# Mutations in a nanobody directed at an SseB family protein

The target was an SseB family protein from Streptacidiphilus, possibly a single domain of it. Its site comprised strand residues such as Val32, Asp34, Ile37, Trp39 and Leu98, loop residues including Arg35 and Val91 to Asp94, and the helical Trp52. All structures and outcomes here were predicted by a model, not measured.

Target sequence: MYAGRTAPGCLMDTFRRAVLLCPTEDREPLAVDDRGITWLLAFTTPAALARWAVARGDGAAPWEFARIDGARLLDVAAPEAGSPCGVAVDVGSDRPLLLPPVRGIVPDRVAVDEKNGAIAARRRVGL

Starting nanobody: QVQLQESGGGLVQPGGSLRLSCAASGTLSDIYGIGWYRQAPGKERELVASIILSEFIFYAESVEGRFTISRDNVKNTLYLQMNSLKPEDTAMYYCRDYDSGSWGQGTQVTVSS

Modelled complex:
């Protein structure tokens, strides 16, 4: 029963200090919309970014990207999206992480579960 | 609470094909990602294939080109088409909902030599 040994708070602290590679178009961070949620794309390594680009069929073209720390993604970029917004990390890899726009992940004022409390803040992908 | 039920496993000869299904009790759209894992006896559970946000697909190197993951949002079902099966594909296969962290109970795939 050790699969959940890393508490969500420890994972969140590690992510918030990490510097992510965020592909951009027209100087804006690239995002995907899925069923009313905007997902900012972020990659932990250049290899992860490249794998994503290849899977799109764009692997030969250079991608512009910004280096943005996780805290800034969650506290600034996601709230400025104008819609519910989370962060999707390392999509197209064997260890993706989805950080939904819920309490404990994004500021409460932009969380989609503001009235529902901490239960939704424990959502995770790829552990 | 999402509940997952795998089906479609069985006994098949090398080179054969199977299609696994994973039926979800909740909407798969509340699931931001879902994947197939497998566990052979005495080994750790490993990721086989996943779909994230309806479009980002990953395959383990050992199955790429042979397995195809897909989902049907109308039927709320995830599929794994397995072709060119090999004895090393023998395992219990599980689907996992990444949003809730829930696992199905598994379906056995046995590729007999």
């Amino acid at each position: 029963m050790y699969a959940g040994r890393t508490a969500p708070g420890c994972l969140m602290d590690t992510f918030r200090r990490a510097v992510l590679l965020c592909p951009t178009e027209d100087r804006e961070p690239l995002a995907v919309d899925d069923r009313g949620i905007t997902w900012l794309l972020a990659f932990t390594t250049p290899a992860a970014l490249a794998r994503w680009a290849v899977a799109r069929g764009d692997g030969a073209a250079p991608w512009e990207f910004a280096r943005i720390d996780g805290a800034r993604l969650l506290d600034v970029a996601a709230p400025e999206a104008g819609s519910p917004c989370g962060v999707a990390v390392d999509v197209g890899s064997d260890r993706p992480l989805l950080l939904p726009p819920v309490r404990g992940i994004v500021p409460d004022r932009v969380a989609v579960d503001e009235k529902n409390g901490a239960i939704a803040a424990r959502r995770r992908v790829g552990l | 609470q999402v509940q997952l039920q795998e089906s479609g496993g069985g006994l098949v000869q090398p080179g054969g094909s199977l299609r696994l299904s994973c039926a979800a009790s909740g909407t798969l759209s509340d699931i931001y990602g879902i994947g197939w894992y497998r566990q052979a006896p005495g080994k750790e559970r490993e990721l086989v294939a996943s779909i994230i946000l309806s479009e980002f697909i990953f395959y383990a190197e050992s199955v790429e080109g042979r397995f195809t993951i897909s989902r049907d949002n109308v039927k709320n079902t995830l599929y794994l088409q397995m072709n060119s099966l090999k004895p090393e594909d023998t395992a219990m296969y599980y689907c996992r909902d990444y949003d809730s962290g829930s696992w199905g109970q598994g379906t056995q795939v046995t590729v007999s030599s």

Numbering is sequential along each chain, not by an antibody scheme. Each round mutated the baseline, the best design so far. Mutated residues always belong to the binder, and their contact partners to the target.

## Round 1: Trp55 and Ile56

In CDR2, tryptophan was put in place of Glu55, which grazed target Val32, and isoleucine in place of Phe56, which lay against Val32, Trp52 and Val91. The pair seemed to diminish predicted affinity. No reliable pose emerged, leaving the cause unclear.

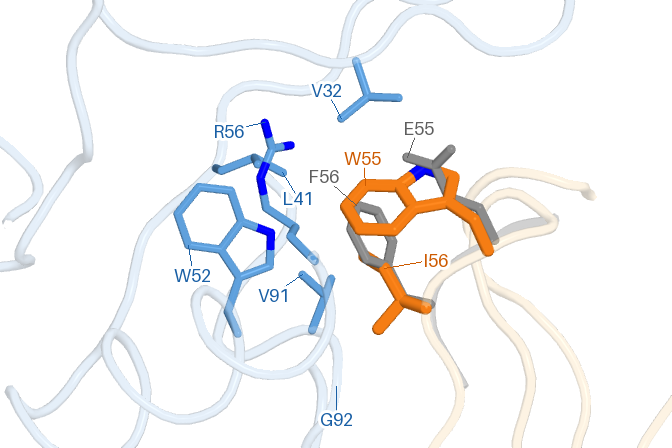
Trp55 and Ile56 overlaid on the earlier pose near target Val32 and Trp52, with old side chains gray, new ones orange and target residues blue. Throughout, dashed lines are the polar contacts of just the one model drawn; the discussion ignores those that don't recur across predictions.

## Round 2: Gly53 and Tyr58

CDR2 received glycine in place of Leu53, which touched target Asp34 and Trp39, and tyrosine in place of Phe58, which covered Gly92 to Asp94. Carrying these, the binder was predicted to bind worse than the baseline. It could not be placed confidently, perhaps because glycine left Trp39 without a hydrophobic partner.

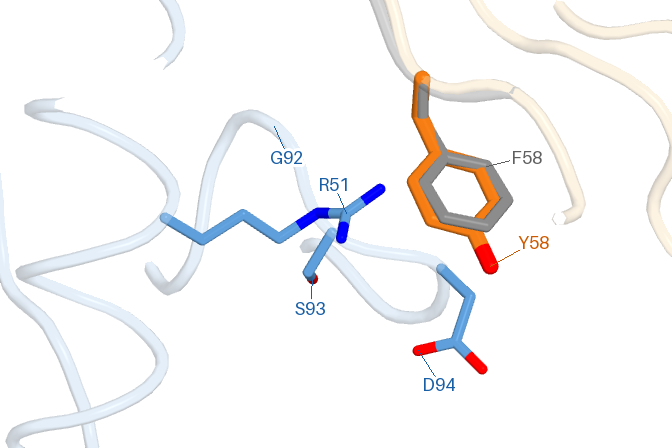
Tyr58 overlaid on the earlier pose near target Gly92 to Asp94.

## Round 3: Gln29, His32 and Leu58

CDR1 took glutamine in place of Ser29, which brushed target Arg35, and histidine in place of Tyr32, which rested on Ile37 and Trp39. Leucine in place of Phe58 altered the contact with Gly92 to Asp94. In predicted binding, the result was inferior to the baseline. The pose was uncertain, and shrinking either aromatic residue may have cost packing.

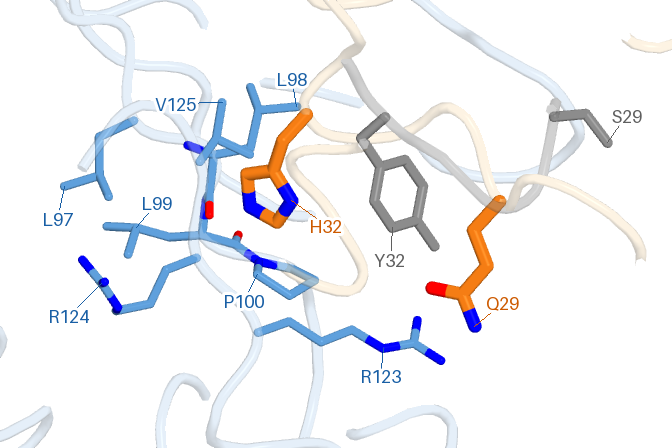
His32 and Gln29 overlaid on the earlier pose, with target Leu97 to Pro100 and Arg123 to Val125.

## Round 4: Phe28 and Asp54

Phenylalanine went in place of CDR1 Leu28, at the fringe of target Arg35, and aspartate in place of Ser54, which hydrogen-bonded to that arginine. Given these, the binder was expected to bind worse. No dependable pose was found. Although aspartate can pair with arginine, nearby target Asp34 may have repelled it.

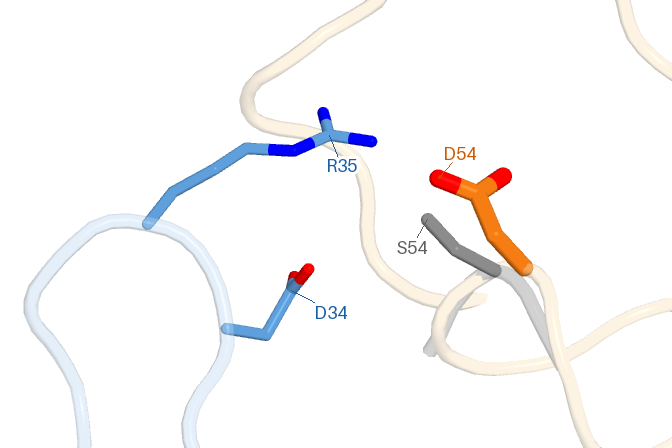
Asp54 overlaid on the earlier pose beside target Asp34 and Arg35.

## Round 5: Ile53, Asn58 and Gly98

This round put isoleucine in place of Leu53 (on target Asp34 and Trp39), asparagine in place of Phe58 (on Gly92 to Asp94) and glycine in place of CDR3 Tyr98 (without steady contact). Together they seemed to lower predicted affinity. With no credible pose, the responsible mutation could not be identified.

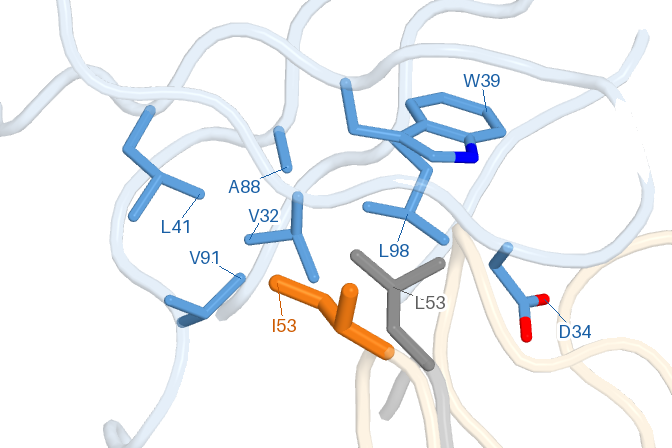
Ile53 overlaid on the earlier pose near target Val32, Asp34 and Trp39.

## Round 6: Leu32 and Trp99

Leucine was introduced in place of Tyr32, which lay on target Ile37 and Trp39, and tryptophan in place of CDR3 Asp99, which barely reached Arg123 and Arg124. Carrying both, the binder was predicted to bind better, and it became the baseline.

In a shifted pose, Leu32 met target Trp39, Leu98 and Leu127, while Trp99 settled on Leu98, Pro100 and Ile105. Binder Tyr37 gained a hydrogen bond to the Asp94 backbone, although binder Phe58 left Ser93 and Asp94. A large indole plausibly suited this nonpolar surface better than a carboxylate, but neither mutation was tested alone.

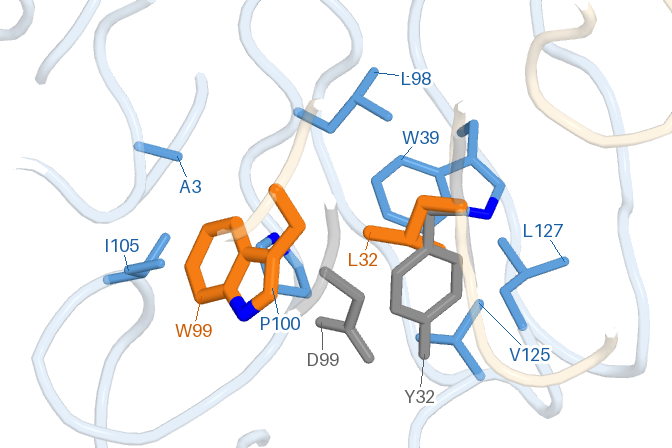
Leu32 and Trp99 with target Trp39, Leu98, Pro100, Ile105 and Leu127.

## Round 7: Ser27, Phe31 and Tyr32

CDR1 received serine in place of Thr27 (without steady contact), phenylalanine in place of Ile31 (grazing target Arg35) and tyrosine in place of Leu32 (on Trp39, Leu98 and Leu127). In predicted binding, this design was far superior, and all three mutations were carried forward.

The pose moved again. The restored Tyr32 packed against target Asp34, Arg35, Ile37 and Trp39 and hydrogen-bonded to the Arg35 backbone. Phe31 bonded to Arg35 through its own backbone, and Ser27 remained free. Binder Phe58 regained Ser93 and Asp94, while the hydrogen bonds from binder Ser29 and Tyr37 disappeared. Tyrosine, with both a ring and a hydroxyl, probably suited this partly polar patch, though the gain belonged to the set.

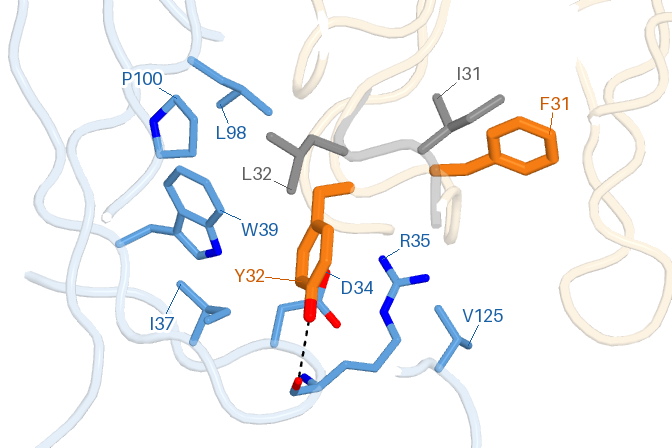
Tyr32 and Phe31 with target Asp34, Arg35, Ile37 and Trp39.

## Round 8: Arg55 and Phe98

Arginine went in place of Glu55, which skimmed target Val32, and phenylalanine in place of Tyr98, which by now lay on Pro96 and Leu98. Given this pair, the binder was expected to bind better, and it became the baseline.

Arg55 packed against Val32, Phe98 kept the tyrosine's partners, and binder Ser54 gained a hydrogen bond to target Asp34. Removing a negative charge near Asp33 and Asp34 may have helped, as may removing a hydroxyl from a nonpolar contact.

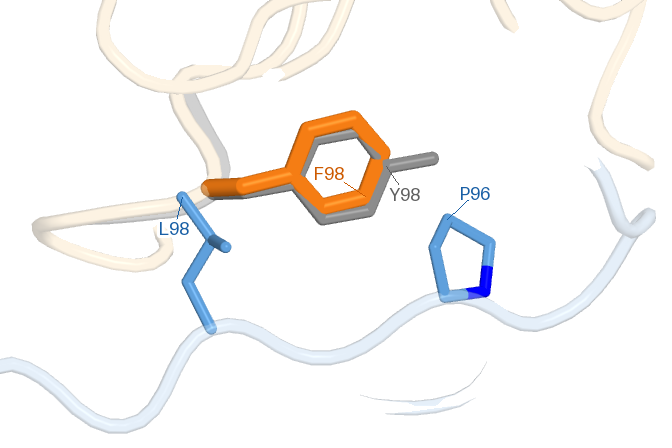
Phe98 against target Pro96 and Leu98.

## Round 9: Val28 and Ile58

Valine was put in place of Leu28, now without steady contact, and isoleucine in place of Phe58, which spanned target Gly92 to Asp94. The pair seemed to diminish predicted affinity sharply. Ile58 retained only Gly92, Val28 brushed Arg123, and binder Phe56 lost Leu41. A branched side chain probably covered this loop less well than a flat ring.

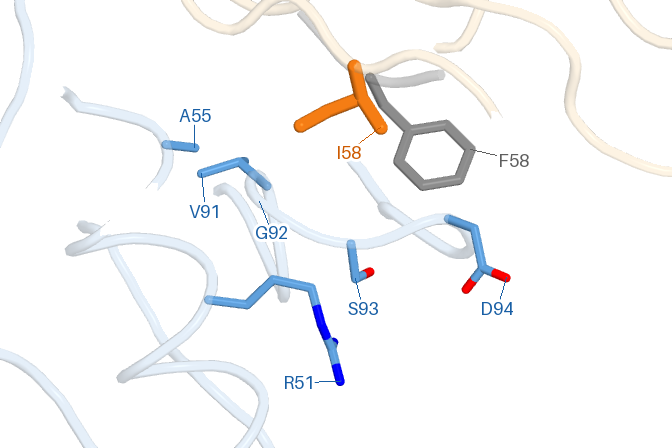
Ile58 beside target Gly92, Ser93 and Asp94.

## Round 10: Thr27 and Ser99

Threonine went in place of the non-contacting Ser27, and serine in place of Trp99, which now packed on target Ile37, Trp39 and Pro100 to Val102. Carrying these, the binder was predicted to bind far worse. The pose shifted, and Ser99 only skimmed Leu98 and Pro100. As Thr27 made no steady contact either, the lost indole was the likelier cause.

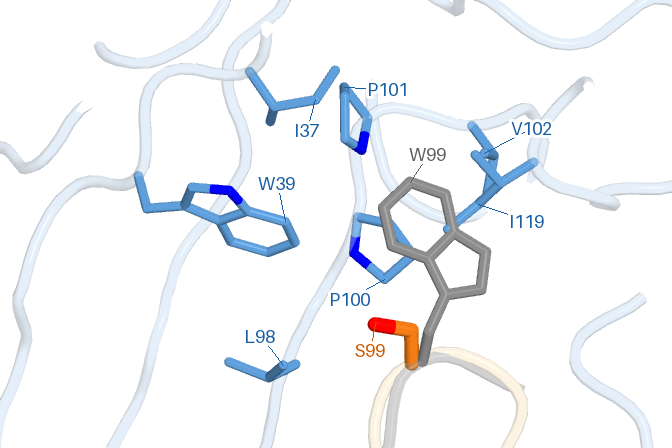
Ser99 with target Ile37, Trp39, Leu98 and Pro100 to Val102.

## Round 11: Gly53 and Val99

The binder took glycine in place of Leu53, now on target Val32 and Trp39, and valine in place of Trp99, on Ile37, Trp39 and Pro100 to Val102. In predicted binding it was far inferior, and no trustworthy pose remained. Both mutations removed bulk beside target Trp39, so valine's hydrophobicity was presumably insufficient compensation.

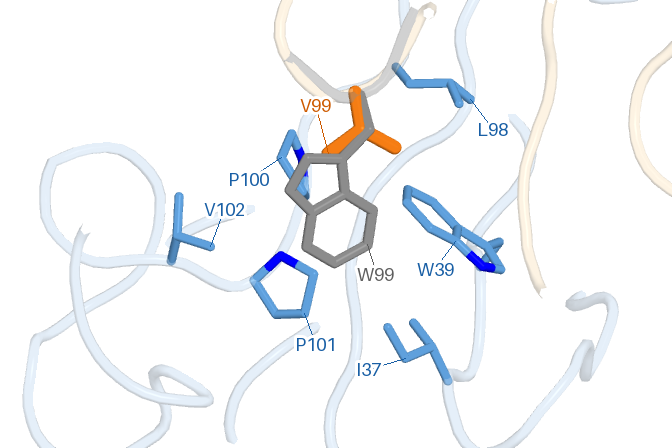
Val99 overlaid on the earlier pose near target Ile37, Trp39 and Pro100.

## Round 12: Ser33, Tyr54 and Gln55

This round put serine in place of CDR1 Gly33 (grazing target Leu98), tyrosine in place of Ser54 (hydrogen-bonded to Asp34 and Arg35) and glutamine in place of Arg55 (on Val32). Given these, the binder was expected to bind much worse.

Ser33 still grazed Leu98, Tyr54 lay on Asp34 without either hydrogen bond, and Gln55 scarcely reached Val32. In the shifted pose, binder Tyr32 lost Ile37 and Trp39. Tyrosine may have been too large for the serine's niche.

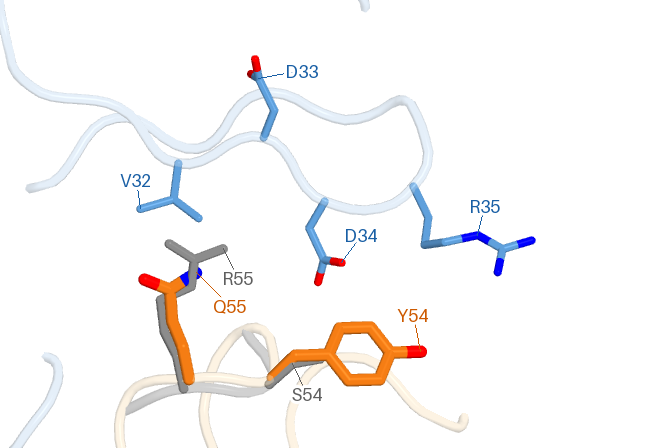
Tyr54 and Gln55 beside target Val32 to Arg35.

## Round 13: Trp98 and Tyr99

CDR3 received tryptophan in place of Phe98, on target Pro96 and Leu98, and tyrosine in place of Trp99, on Ile37, Trp39 and Pro100 to Val102. This seemed to reduce predicted affinity greatly. The binder moved: Trp98 kept only Pro96, Tyr99 met target Tyr2 instead, and binder Tyr32 lost its hydrogen bond to Arg35. Ring size and shape apparently mattered beyond aromatic character.

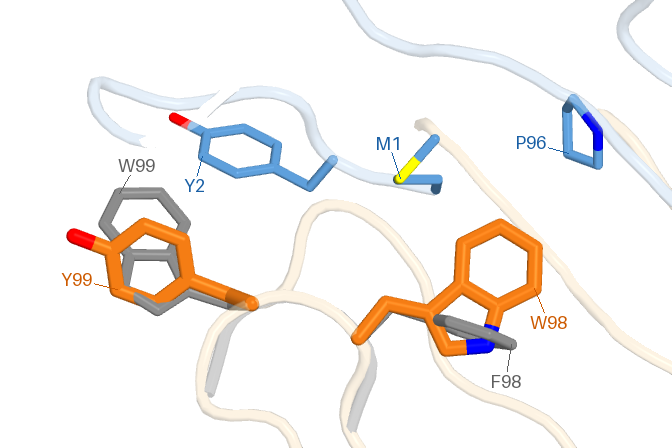
Trp98 and Tyr99 with target Met1, Tyr2 and Pro96, the old binder overlaid on the new pose.

## Round 14: Asn27 and Phe28

Asparagine went in place of Ser27 and phenylalanine in place of Leu28, neither of which touched the target steadily. Carrying them, the binder was predicted to bind like the baseline, which was retained. The new residues also stayed off the interface, pointing to Asp54 as the likelier problem in round 4.

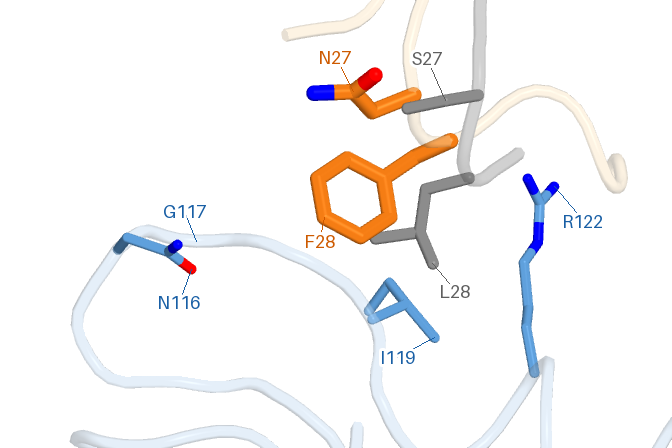
Asn27 and Phe28 with target Asn116, Gly117, Ile119 and Arg122.

## Round 15: Ile31, Asp54 and Ile55

The mutations were isoleucine in place of Phe31 (backbone bonded to target Arg35), aspartate in place of Ser54 (bonded to Asp34 and Arg35) and isoleucine in place of Arg55 (on Val32). In predicted binding, the variant was far inferior.

Both isoleucines preserved their predecessors' contacts, but the pose shifted and binder Asp30 lost its backbone bond to Arg35. Asp54 sat close to target Asp34, suggesting that repulsion had replaced hydrogen bonding.

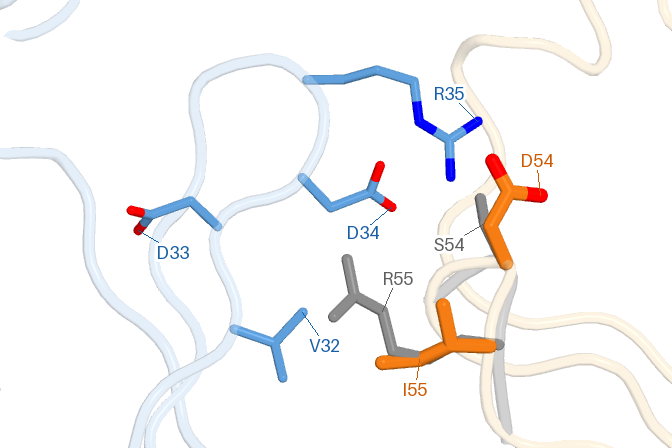
Asp54 and Ile55 beside target Val32 to Arg35.

## Round 16: Asp54, Tyr98 and Ser99

Aspartate went in place of Ser54 (bonded to target Asp34 and Arg35), tyrosine in place of Phe98 (on Pro96 and Leu98) and serine in place of Trp99 (on Ile37, Trp39 and Pro100 to Val102). Given these, the binder was expected to bind far worse. In an altered pose, Tyr98 kept both partners, Ser99 held only Pro100, and Asp54 again approached Asp34. Repulsion and lost packing probably combined.

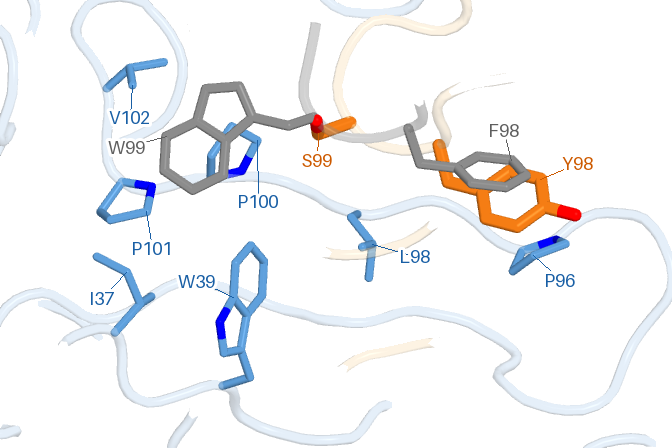
Ser99 and Tyr98 with target Trp39, Pro96, Leu98 and Pro100.

## Round 17: Asp32, Glu53 and Asn58

The binder took aspartate in place of Tyr32 (on target Asp34, Arg35, Ile37 and Trp39), glutamate in place of Leu53 (on Val32 and Trp39) and asparagine in place of Phe58 (on Gly92 to Asp94). Predicted affinity seemed to fall steeply, and no convincing pose survived. Carboxylates were presumably ill suited to a hydrophobic patch bordered by Asp34.

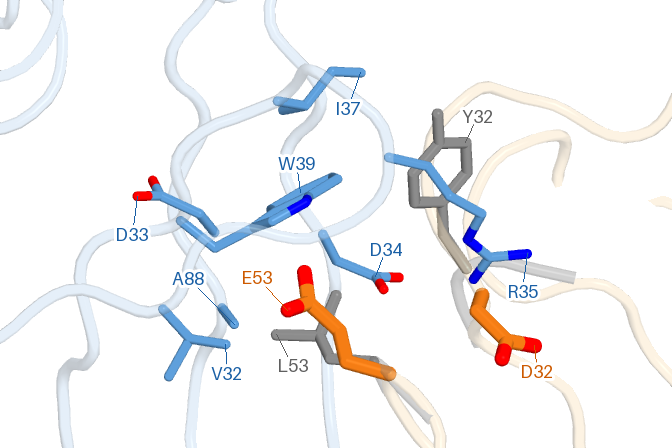
Asp32 and Glu53 overlaid on the earlier pose near target Asp34, Ile37 and Trp39.

## Round 18: Gly28 and Val56

Glycine was put in place of the non-contacting Leu28, and valine in place of Phe56, which touched target Val32, Leu41, Trp52 and Val91. Carrying both, the binder was predicted to bind about as well as the baseline, which stayed unchanged. The pose shifted, Gly28 remained free and Val56 kept only Val91. The contacts did not explain this tolerance.

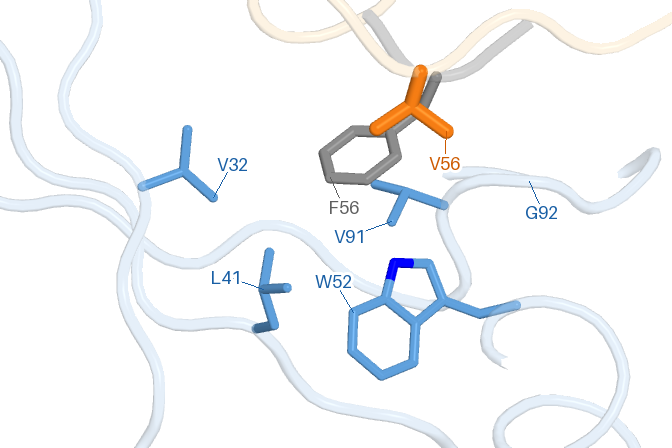
Val56 with target Val32, Leu41, Trp52 and Val91.

## The final design and the target's preferences

The best design came from round 8. It differed from the start by Ser27, Phe31, Arg55, Phe98 and Trp99, had a confidently modelled interface, and was predicted to bind far better.

Final nanobody: QVQLQESGGGLVQPGGSLRLSCAASGSLSDFYGIGWYRQAPGKERELVASIILSRFIFYAESVEGRFTISRDNVKNTLYLQMNSLKPEDTAMYYCRDFWSGSWGQGTQVTVSS

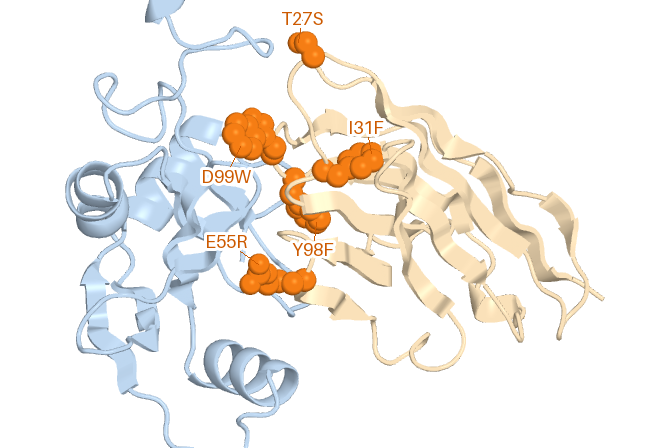
The final complex, with the target pale blue, the binder pale orange and side chains differing from the start as orange spheres.

Although mutations were always tested in combination, the predictions favored broad hydrophobic coverage around target Trp39. This came from binder Trp99 over Ile37, Trp39 and Pro100 to Val102, Tyr32 reaching from Trp39 to the Arg35 backbone, and Leu53 on Val32 and Trp39. They also favored phenylalanine at binder position 58, over Gly92 to Asp94, and at 98, over Pro96 and Leu98.

At the polar edge, the preferred arrangement was a small hydrogen-bonding serine at binder position 54, arginine at 55, and CDR1 backbone bonds to target Arg35. Binder positions 27 and 28 appeared permissive, and 56 tolerated valine in the final setting. The predictions argued against acidic residues near target Asp34, bulk at binder position 54, and smaller side chains in place of Leu53, Phe58 or Trp99.